# Nanobody mutations against a GIY-YIG domain-containing protein

The target is a GIY-YIG domain-containing protein from the Patescibacteria group.

Target sequence: MKFYYVYLLYNPKKNFIYIGYSENLKQRVQEHDKGKVKSTKFYTPLKLIFYEAYPTRSDAQRREKYLKSNKGRTTLMTMMKDFFEKG

Starting nanobody, numbered sequentially along the chain: QVQLQESGGGLVQAGGSLRLSCTASGRTSSIIAMGWFRQAPGKDREFVAAIRWSDGDTDNAGSVKGRFTISRDNAKNTVYLQMNSLKPEDTAVYYCAAMVGDRYGGGDDYAYWGQGTQVTVSS

The two are predicted to dock like this:
């Protein structure tokens, strides 16, 4: 079964949270780490702090869009409350 | 909260050089990168170059690679664009832009923009 990923990258020093979608999470995280992703290059270093896996592309993409919204941000902060409070 | 002021534009012959400057004021501690964009008549605004504030790491558009060099002076809150080997195709209004921290969701989003400075390269 193929999975489709929604993931979060984080730089605590810059207070930056990136939300992404990928069909190959390991490769995509490596691209971010190597500075190959223009949208995040200047926010490096980035740490993968969370991901979700879906068996359908459309469910993953709908989730990515939701987590990028204001309501999604609130949900995410609740989901990972202890992580963000403890650093 | 960040104001940007460009300077250094003008008229120059093909093959010549210009140096653009952009000084940031206001809440400059939030800046993580600064960059330059340009817009030629009848065309979309396009990325030219950017520099990370913390360590000077740069990114350049392919069309200007090897000809334009971006640099910064953190003490003066200023970035520079050294433009060499200018071509008529480089004629455009050049805009300074600033990328700031405290972002959620997506990355690369320049929140603050200058008014622009005209660069005209004659043949």
């Amino acid at each position: 079964m193929k999975f489709y990923y929604v993931y979060l990258l984080y730089n605590p020093k810059k207070n930056f949270i990136y939300i992404g979608y990928s069909e190959n999470l390991k490769q995509r995280v490596q691209e971010h780490d190597k500075g190959k992703v223009k949208s995040t290059k200047f926010y490096t270093p980035l740490k993968l702090i969370f991901y979700e896996a879906y068996p359908t592309r459309s469910d993953a993409q709908r989730r990515e869009k939701y987590l990028k919204s204001n309501k999604g941000r609130t949900t995410l902060m609740t989901m990972m409350k202890d992580f963000f409070e403890k650093g | 909260q960040v104001q940007l002021q460009e300077s250094g534009g003008g008229l120059v012959q093909a093959g010549g050089s210009l140096r653009l400057s952009c000084t940031a004021s206001g809440r400059t501690s939030s800046i993580i990168a600064m960059g330059w964009f340009r817009q030629a008549p009848g065309k979309d605004r396009e990325f030219v170059a950017a520099i990370r504030w913390s360590d000077g790491d740069t990114d350049n558009a392919g069309s200007v690679k090897g000809r334009f060099t971006i640099s910064r002076d953190n003490a003066k809150n200023t970035v520079y664009l050294q433009m060499n080997s200018l071509k008529p195709e480089d004629t455009a209004v050049y805009y300074c832009a600033a990328m700031v921290g405290d972002r959620y969701g997506g990355g690369d989003d320049y929140a603050y923009w200058g008014q622009g400075t005209q660069v005209t390269v004659s043949s």

All structures described here are computational predictions, and each effect is calculated at the modelled interface rather than measured.

## 1. V100I

The CDR3 mutation V100I leaves predicted affinity essentially unchanged. Valine and isoleucine both hydrogen-bond to target Y43 through their backbone, so the extra methyl group appears to add nothing. The starting design remains the current lead.

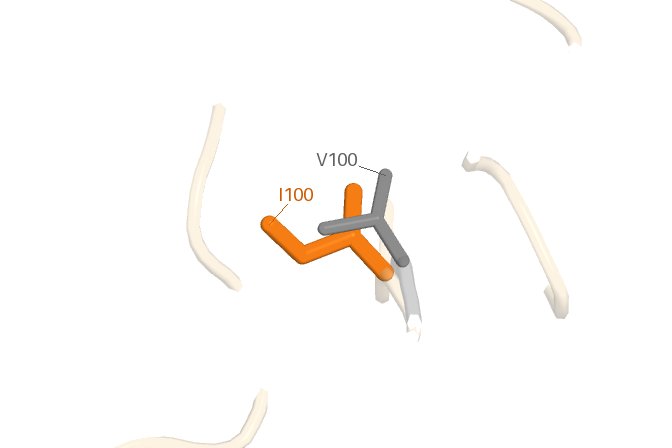
V100I, with no target residue near enough to draw; in the close-ups, old side chains are gray, new ones orange and target residues blue. Here and below, any dashes link polar atoms that lie close in one sampled model; some don't hold up in repeat predictions, and the text doesn't count them.

## 2. Y104H and G106L

With Y104H and G106L in CDR3, predicted affinity decreases sharply. In the current lead, binder Y104 rests against target I17, I19, L67, K68, R73, L76 and M77 and hydrogen-bonds to the L67 backbone, while binder G106 grazes target F16 and Y18. The mutant cannot be placed reliably. Histidine may fill the largely hydrophobic site poorly, or leucine may crowd the loop.

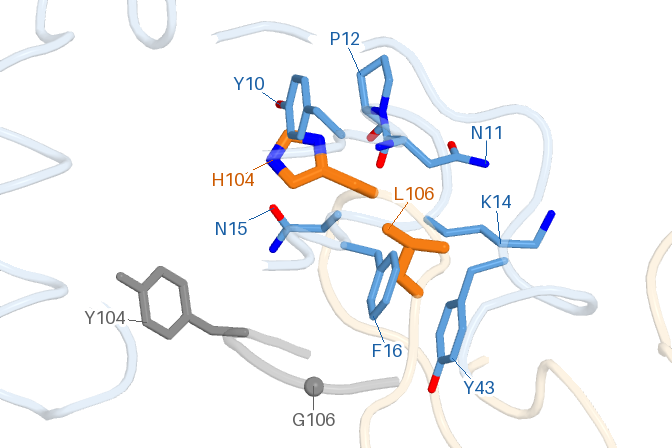
Y104H and G106L superimposed on the lead's pose, with target residues including K14, N15, F16 and Y43.

## 3. R52D

R52D, in CDR2, is strongly disfavored by the calculation. The arginine lies against target F42 and hydrogen-bonds to target T44 and the K41 backbone. Aspartate yields no dependable binding mode, probably because it lacks both the reach and the hydrogen-bond donors of arginine.

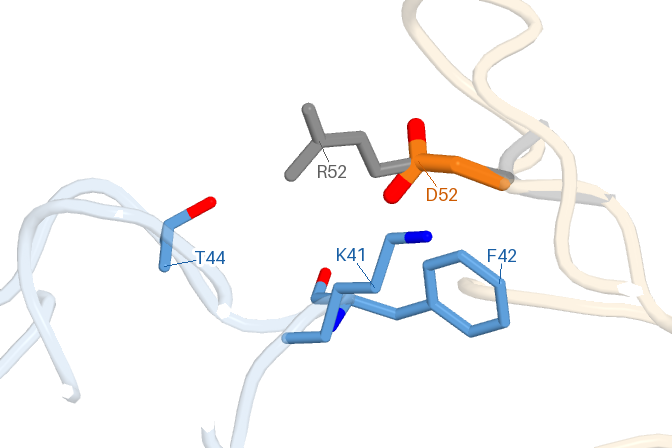
R52D superimposed on the lead's pose, beside target K41, F42 and T44.

## 4. V100D

The predicted effect of V100D is strongly negative, and the modelled complex becomes uncertain. The loss of a backbone hydrogen bond to target Y43 is not an obvious explanation, since aspartate has the same backbone groups. Because isoleucine is tolerated, a branched hydrophobic side chain may help hold CDR3 in shape.

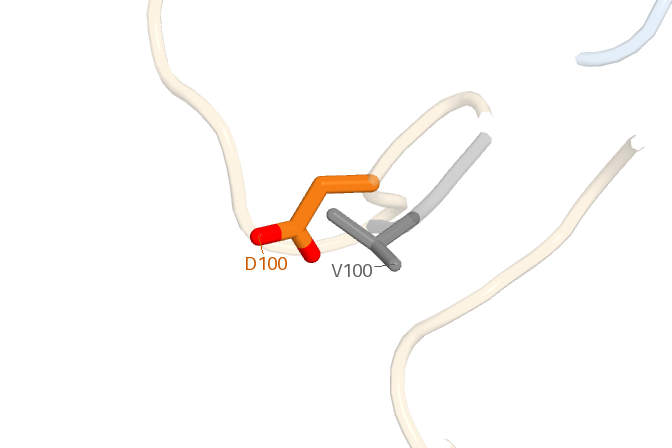
V100D, with no target residue near enough to draw.

## 5. V100Y and R103N

Predicted affinity is much lower for the CDR3 mutant V100Y/R103N, whose position on the target is unresolved. In the current lead, binder V100 bonds to target Y43, while binder R103 pairs backbone to backbone with target N15 and I17 and leans on F16. Either mutation could disturb this strand-like pairing.

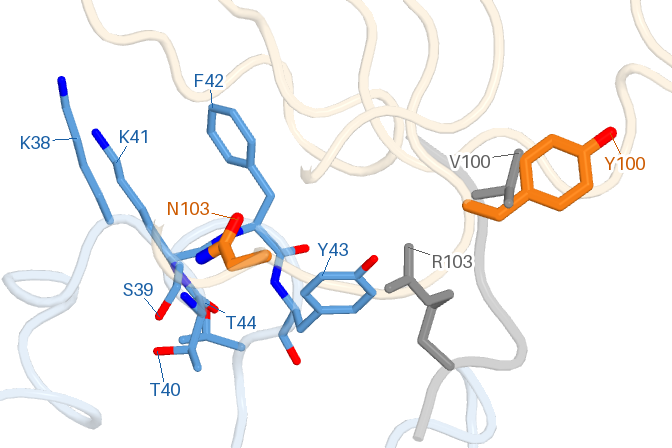
V100Y and R103N superimposed on the lead's pose, near target residues K38 to T44.

## 6. G101W and G105W

Combining G101W and G105W in CDR3 causes a large decrease in predicted affinity. Binder G101 only brushes target K14 and Y43, whereas binder G105 forms backbone hydrogen bonds with I17 and I19 on the target strand. No convincing complex emerges for the mutant. Tryptophan may be too bulky for such a close approach, though either site could be responsible.

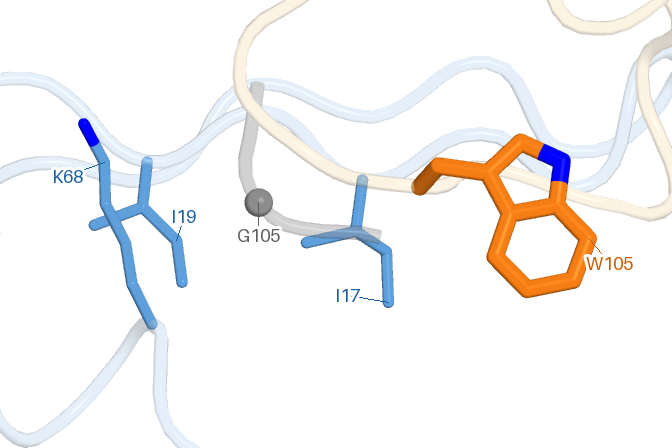
G105W superimposed on the lead's pose, with target I17, I19 and K68.

## 7. A33F and V100L

The calculation strongly disfavors A33F in CDR1 together with V100L in CDR3, and gives no reliable placement. Binder A33 sits directly against target F42, where a second ring may not fit. Leucine looks the milder change, but its effect on the backbone bond from position 100 to target Y43 is not tested alone.

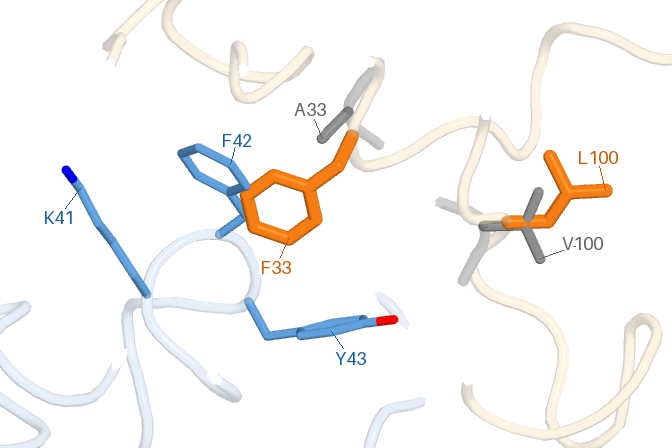
A33F and V100L superimposed on the lead's pose, beside target K41, F42 and Y43.

## 8. D102E and D108L

For D102E with D108L, both in CDR3, the predicted effect is large and negative. Binder D102 hydrogen-bonds to target N15 and the K14 backbone, and binder D108 rests on target loop residue S39, pairing with its backbone. The mutant's binding mode is uncertain. Lengthening one aspartate or making the other hydrophobic may upset these polar contacts.

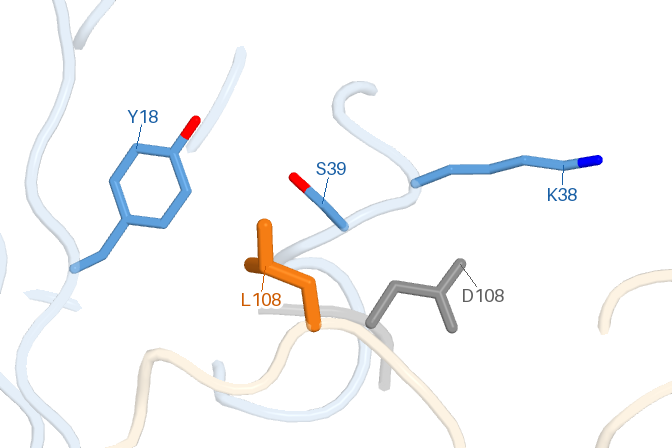
D108L superimposed on the lead's pose, with target Y18, K38 and S39.

## 9. D57L

Predicted affinity increases with the CDR2 mutation D57L. The aspartate forms a salt bridge with target K41, whereas leucine packs against both K41 and F42, and binder D59 takes over the salt bridge. The gain plausibly comes from adding nonpolar contact on this helical patch while keeping the lysine's charge paired. This mutant becomes the current lead.

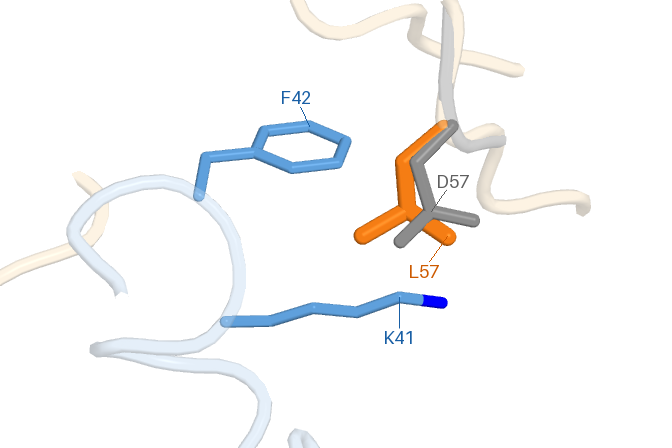
D57L beside target K41 and F42.

## 10. G101L and G107M

Adding G101L and G107M in CDR3 makes predicted affinity much lower. Both glycines touch the target only lightly, G101 at K14 and Y43, and G107 at F16, Y18, S39 and Y43. The mutant has no trustworthy pose, suggesting that at least one glycine provides necessary clearance or backbone flexibility.

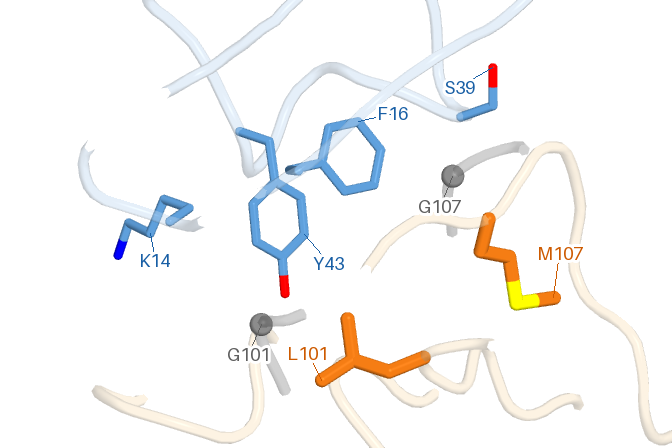
G101L and G107M with target K14, F16, S39 and Y43.

## 11. D108Y

D108Y has a strongly negative predicted effect. Binder D108 lies against target S39 and shares a backbone hydrogen bond with it, but the tyrosine mutant cannot be positioned with confidence. Like the earlier leucine mutant, it hints that this part of CDR3 suits a short, polar side chain.

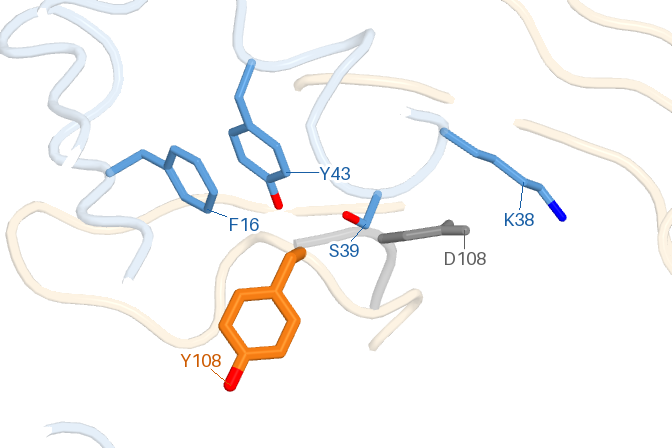
D108Y superimposed on the lead's pose, with target F16, K38, S39 and Y43.

## 12. L57T and Y104V

Predicted affinity decreases steeply with L57T in CDR2 and Y104V in CDR3, and no credible arrangement is found. Threonine offers less nonpolar surface to target K41 and F42. Valine probably cannot span the site between target I17 and I19 and the helical residues around L67 and L76, and it lacks tyrosine's hydroxyl. The two contributions cannot be separated.

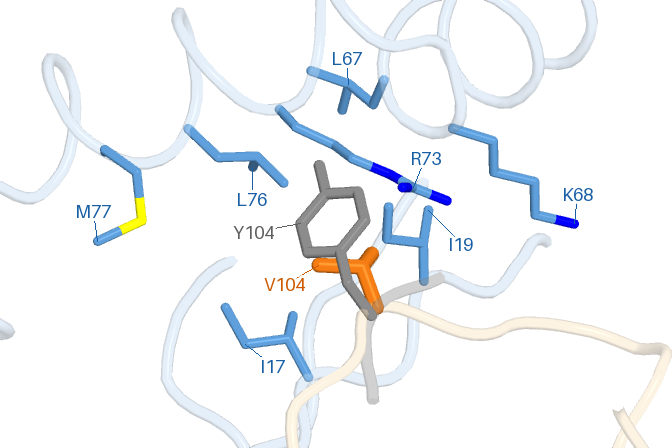
Y104V among target I17, I19, L67, K68, R73, L76 and M77.

## 13. I32V and T58E

The pair I32V in CDR1 and T58E in CDR2 is favored by the calculation. In the current lead, binder I32 contacts target K14 and F42; valine keeps both and regains a contact with Y43 seen in the starting design. Binder E58 retains threonine's backbone hydrogen bond to target K41, and binder D59 now also rests on F42.

A closer fit around F42 may explain the result, and added negative charge may suit the nearby target lysines, but neither mutation can be credited alone. Both join D57L in the current lead.

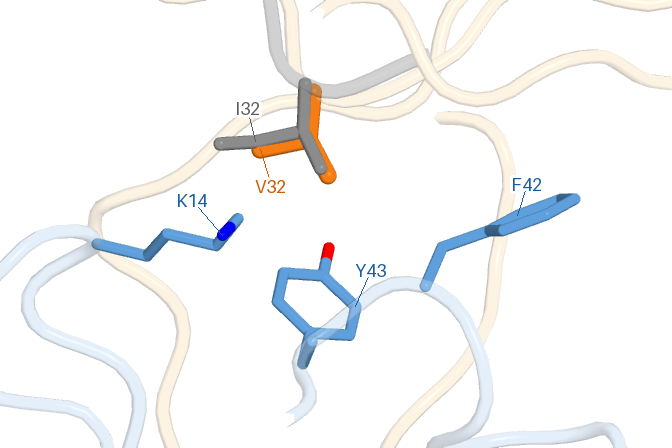
I32V with target K14, F42 and Y43.

## 14. D59Y

With D59Y in CDR2, predicted affinity is far lower. Binder D59 now forms salt bridges with target K38 and K41 besides touching F42. The tyrosine mutant lacks a well-defined complex, probably because a bulky, neutral ring cannot replace the carboxylate that pairs with these lysines.

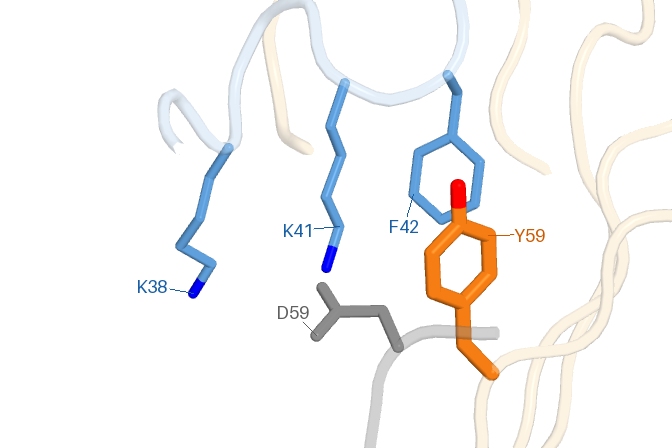
D59Y beside target K38, K41 and F42.

## 15. V32Y and A33M

The CDR1 mutant V32Y/A33M is heavily disfavored by the calculation. Binder V32 fits against target K14, F42 and Y43, and binder A33 against F42. With both enlarged, the nanobody's placement is unreliable, consistent with limited room around the target's aromatic rings.

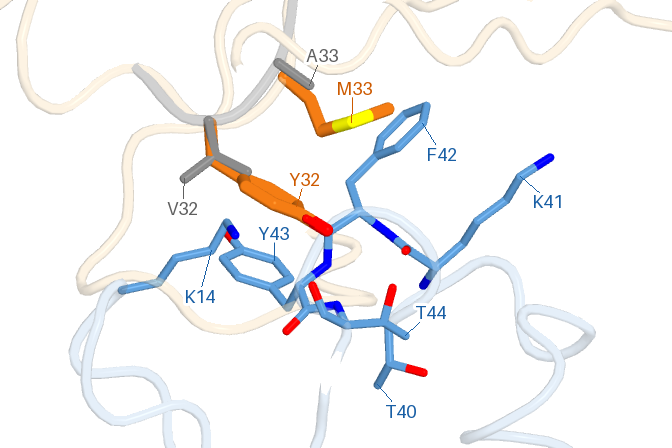
V32Y and A33M superimposed on the lead's pose, with target residues including K14, F42 and Y43.

## 16. R52V and R103Y

R52V in CDR2 with R103Y in CDR3 produces a large decrease in predicted affinity and an uncertain binding mode. In the current lead, binder R52 covers target F42 and hydrogen-bonds to T44, including its backbone. Valine, like aspartate earlier, is probably too short to do so. Tyrosine may also disturb binder R103's contacts with target N15, F16 and I17.

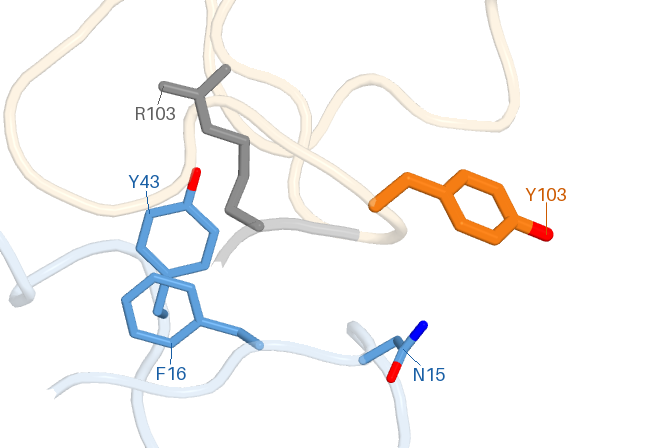
R103Y superimposed on the lead's pose, with target N15, F16 and Y43.

## 17. L57Q and E58W

The predicted effect of the CDR2 pair L57Q and E58W is sharply negative, with no dependable model of the complex. Glutamine puts a polar amide where leucine meets target K41 and F42. Tryptophan removes a negative charge and adds bulk where the binder backbone bonds to K41. Either could account for the loss.

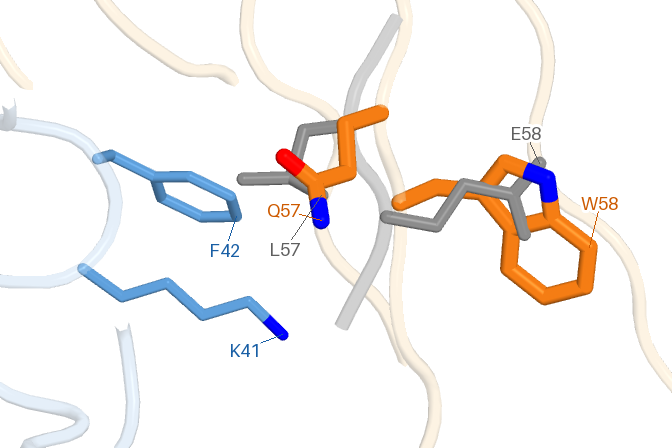
L57Q and E58W superimposed on the lead's pose, beside target K41 and F42.

## 18. V32F and L57V

Predicted affinity is much lower with V32F in CDR1 and L57V in CDR2, and the mutant cannot be confidently placed. Phenylalanine may crowd target K14, F42 and Y43, as tyrosine may have done at the same position. The shorter valine may also fall short of leucine's contacts with target K41 and F42.

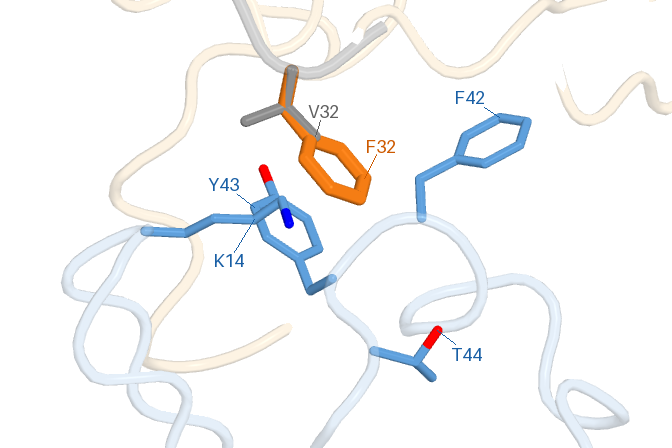
V32F superimposed on the lead's pose, with target K14, F42, Y43 and T44.

## Final design and target preferences

The best design is mutant 13, carrying I32V, D57L and T58E. Its predicted affinity is much higher than that of the starting nanobody, although the modelled interface is only moderately confident.

Final sequence: QVQLQESGGGLVQAGGSLRLSCTASGRTSSIVAMGWFRQAPGKDREFVAAIRWSDGLEDNAGSVKGRFTISRDNAKNTVYLQMNSLKPEDTAVYYCAAMVGDRYGGGDDYAYWGQGTQVTVSS

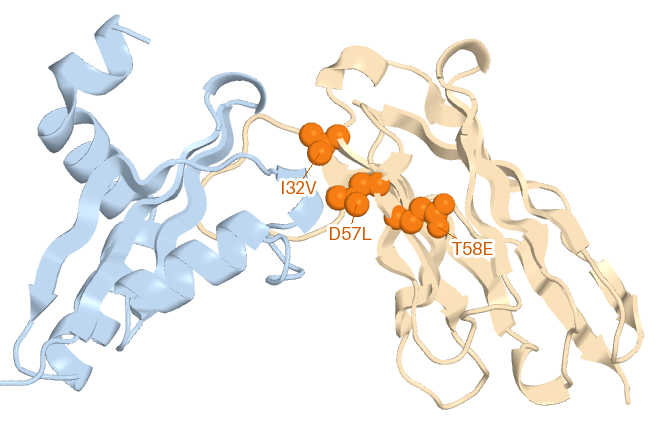
The final complex, with the target pale blue, the binder pale orange and side chains that differ from the start as orange spheres.

Around target F42 and Y43, the predictions favor close nonpolar packing: compact residues at binder positions 32 and 33, supported by A50 and M99, and leucine at 57. They also favor a long hydrogen-bond donor, binder R52, reaching target T44, and an acidic residue, binder D59, pairing with target K38 and K41. Binder E58 contacts K41 through its backbone, so the role of its charge is less certain.

In CDR3, the predictions favor the original loop. Binder D102, R103 and G105 pair with the target backbone between K14 and I19, and a large aromatic side chain with a hydroxyl, Y104, occupies the site lined by target I17, I19, L67, L76 and M77. Position 100 accepts valine or isoleucine, and aspartate suits position 108 beside target S39.

The clearest changes to avoid are those disfavored singly in the calculation: R52D, D59Y, V100D and D108Y. Enlarging the CDR3 glycines or positions 32 and 33, shrinking Y104, and making position 57 shorter or polar also look unfavorable, though that evidence comes mainly from double mutants.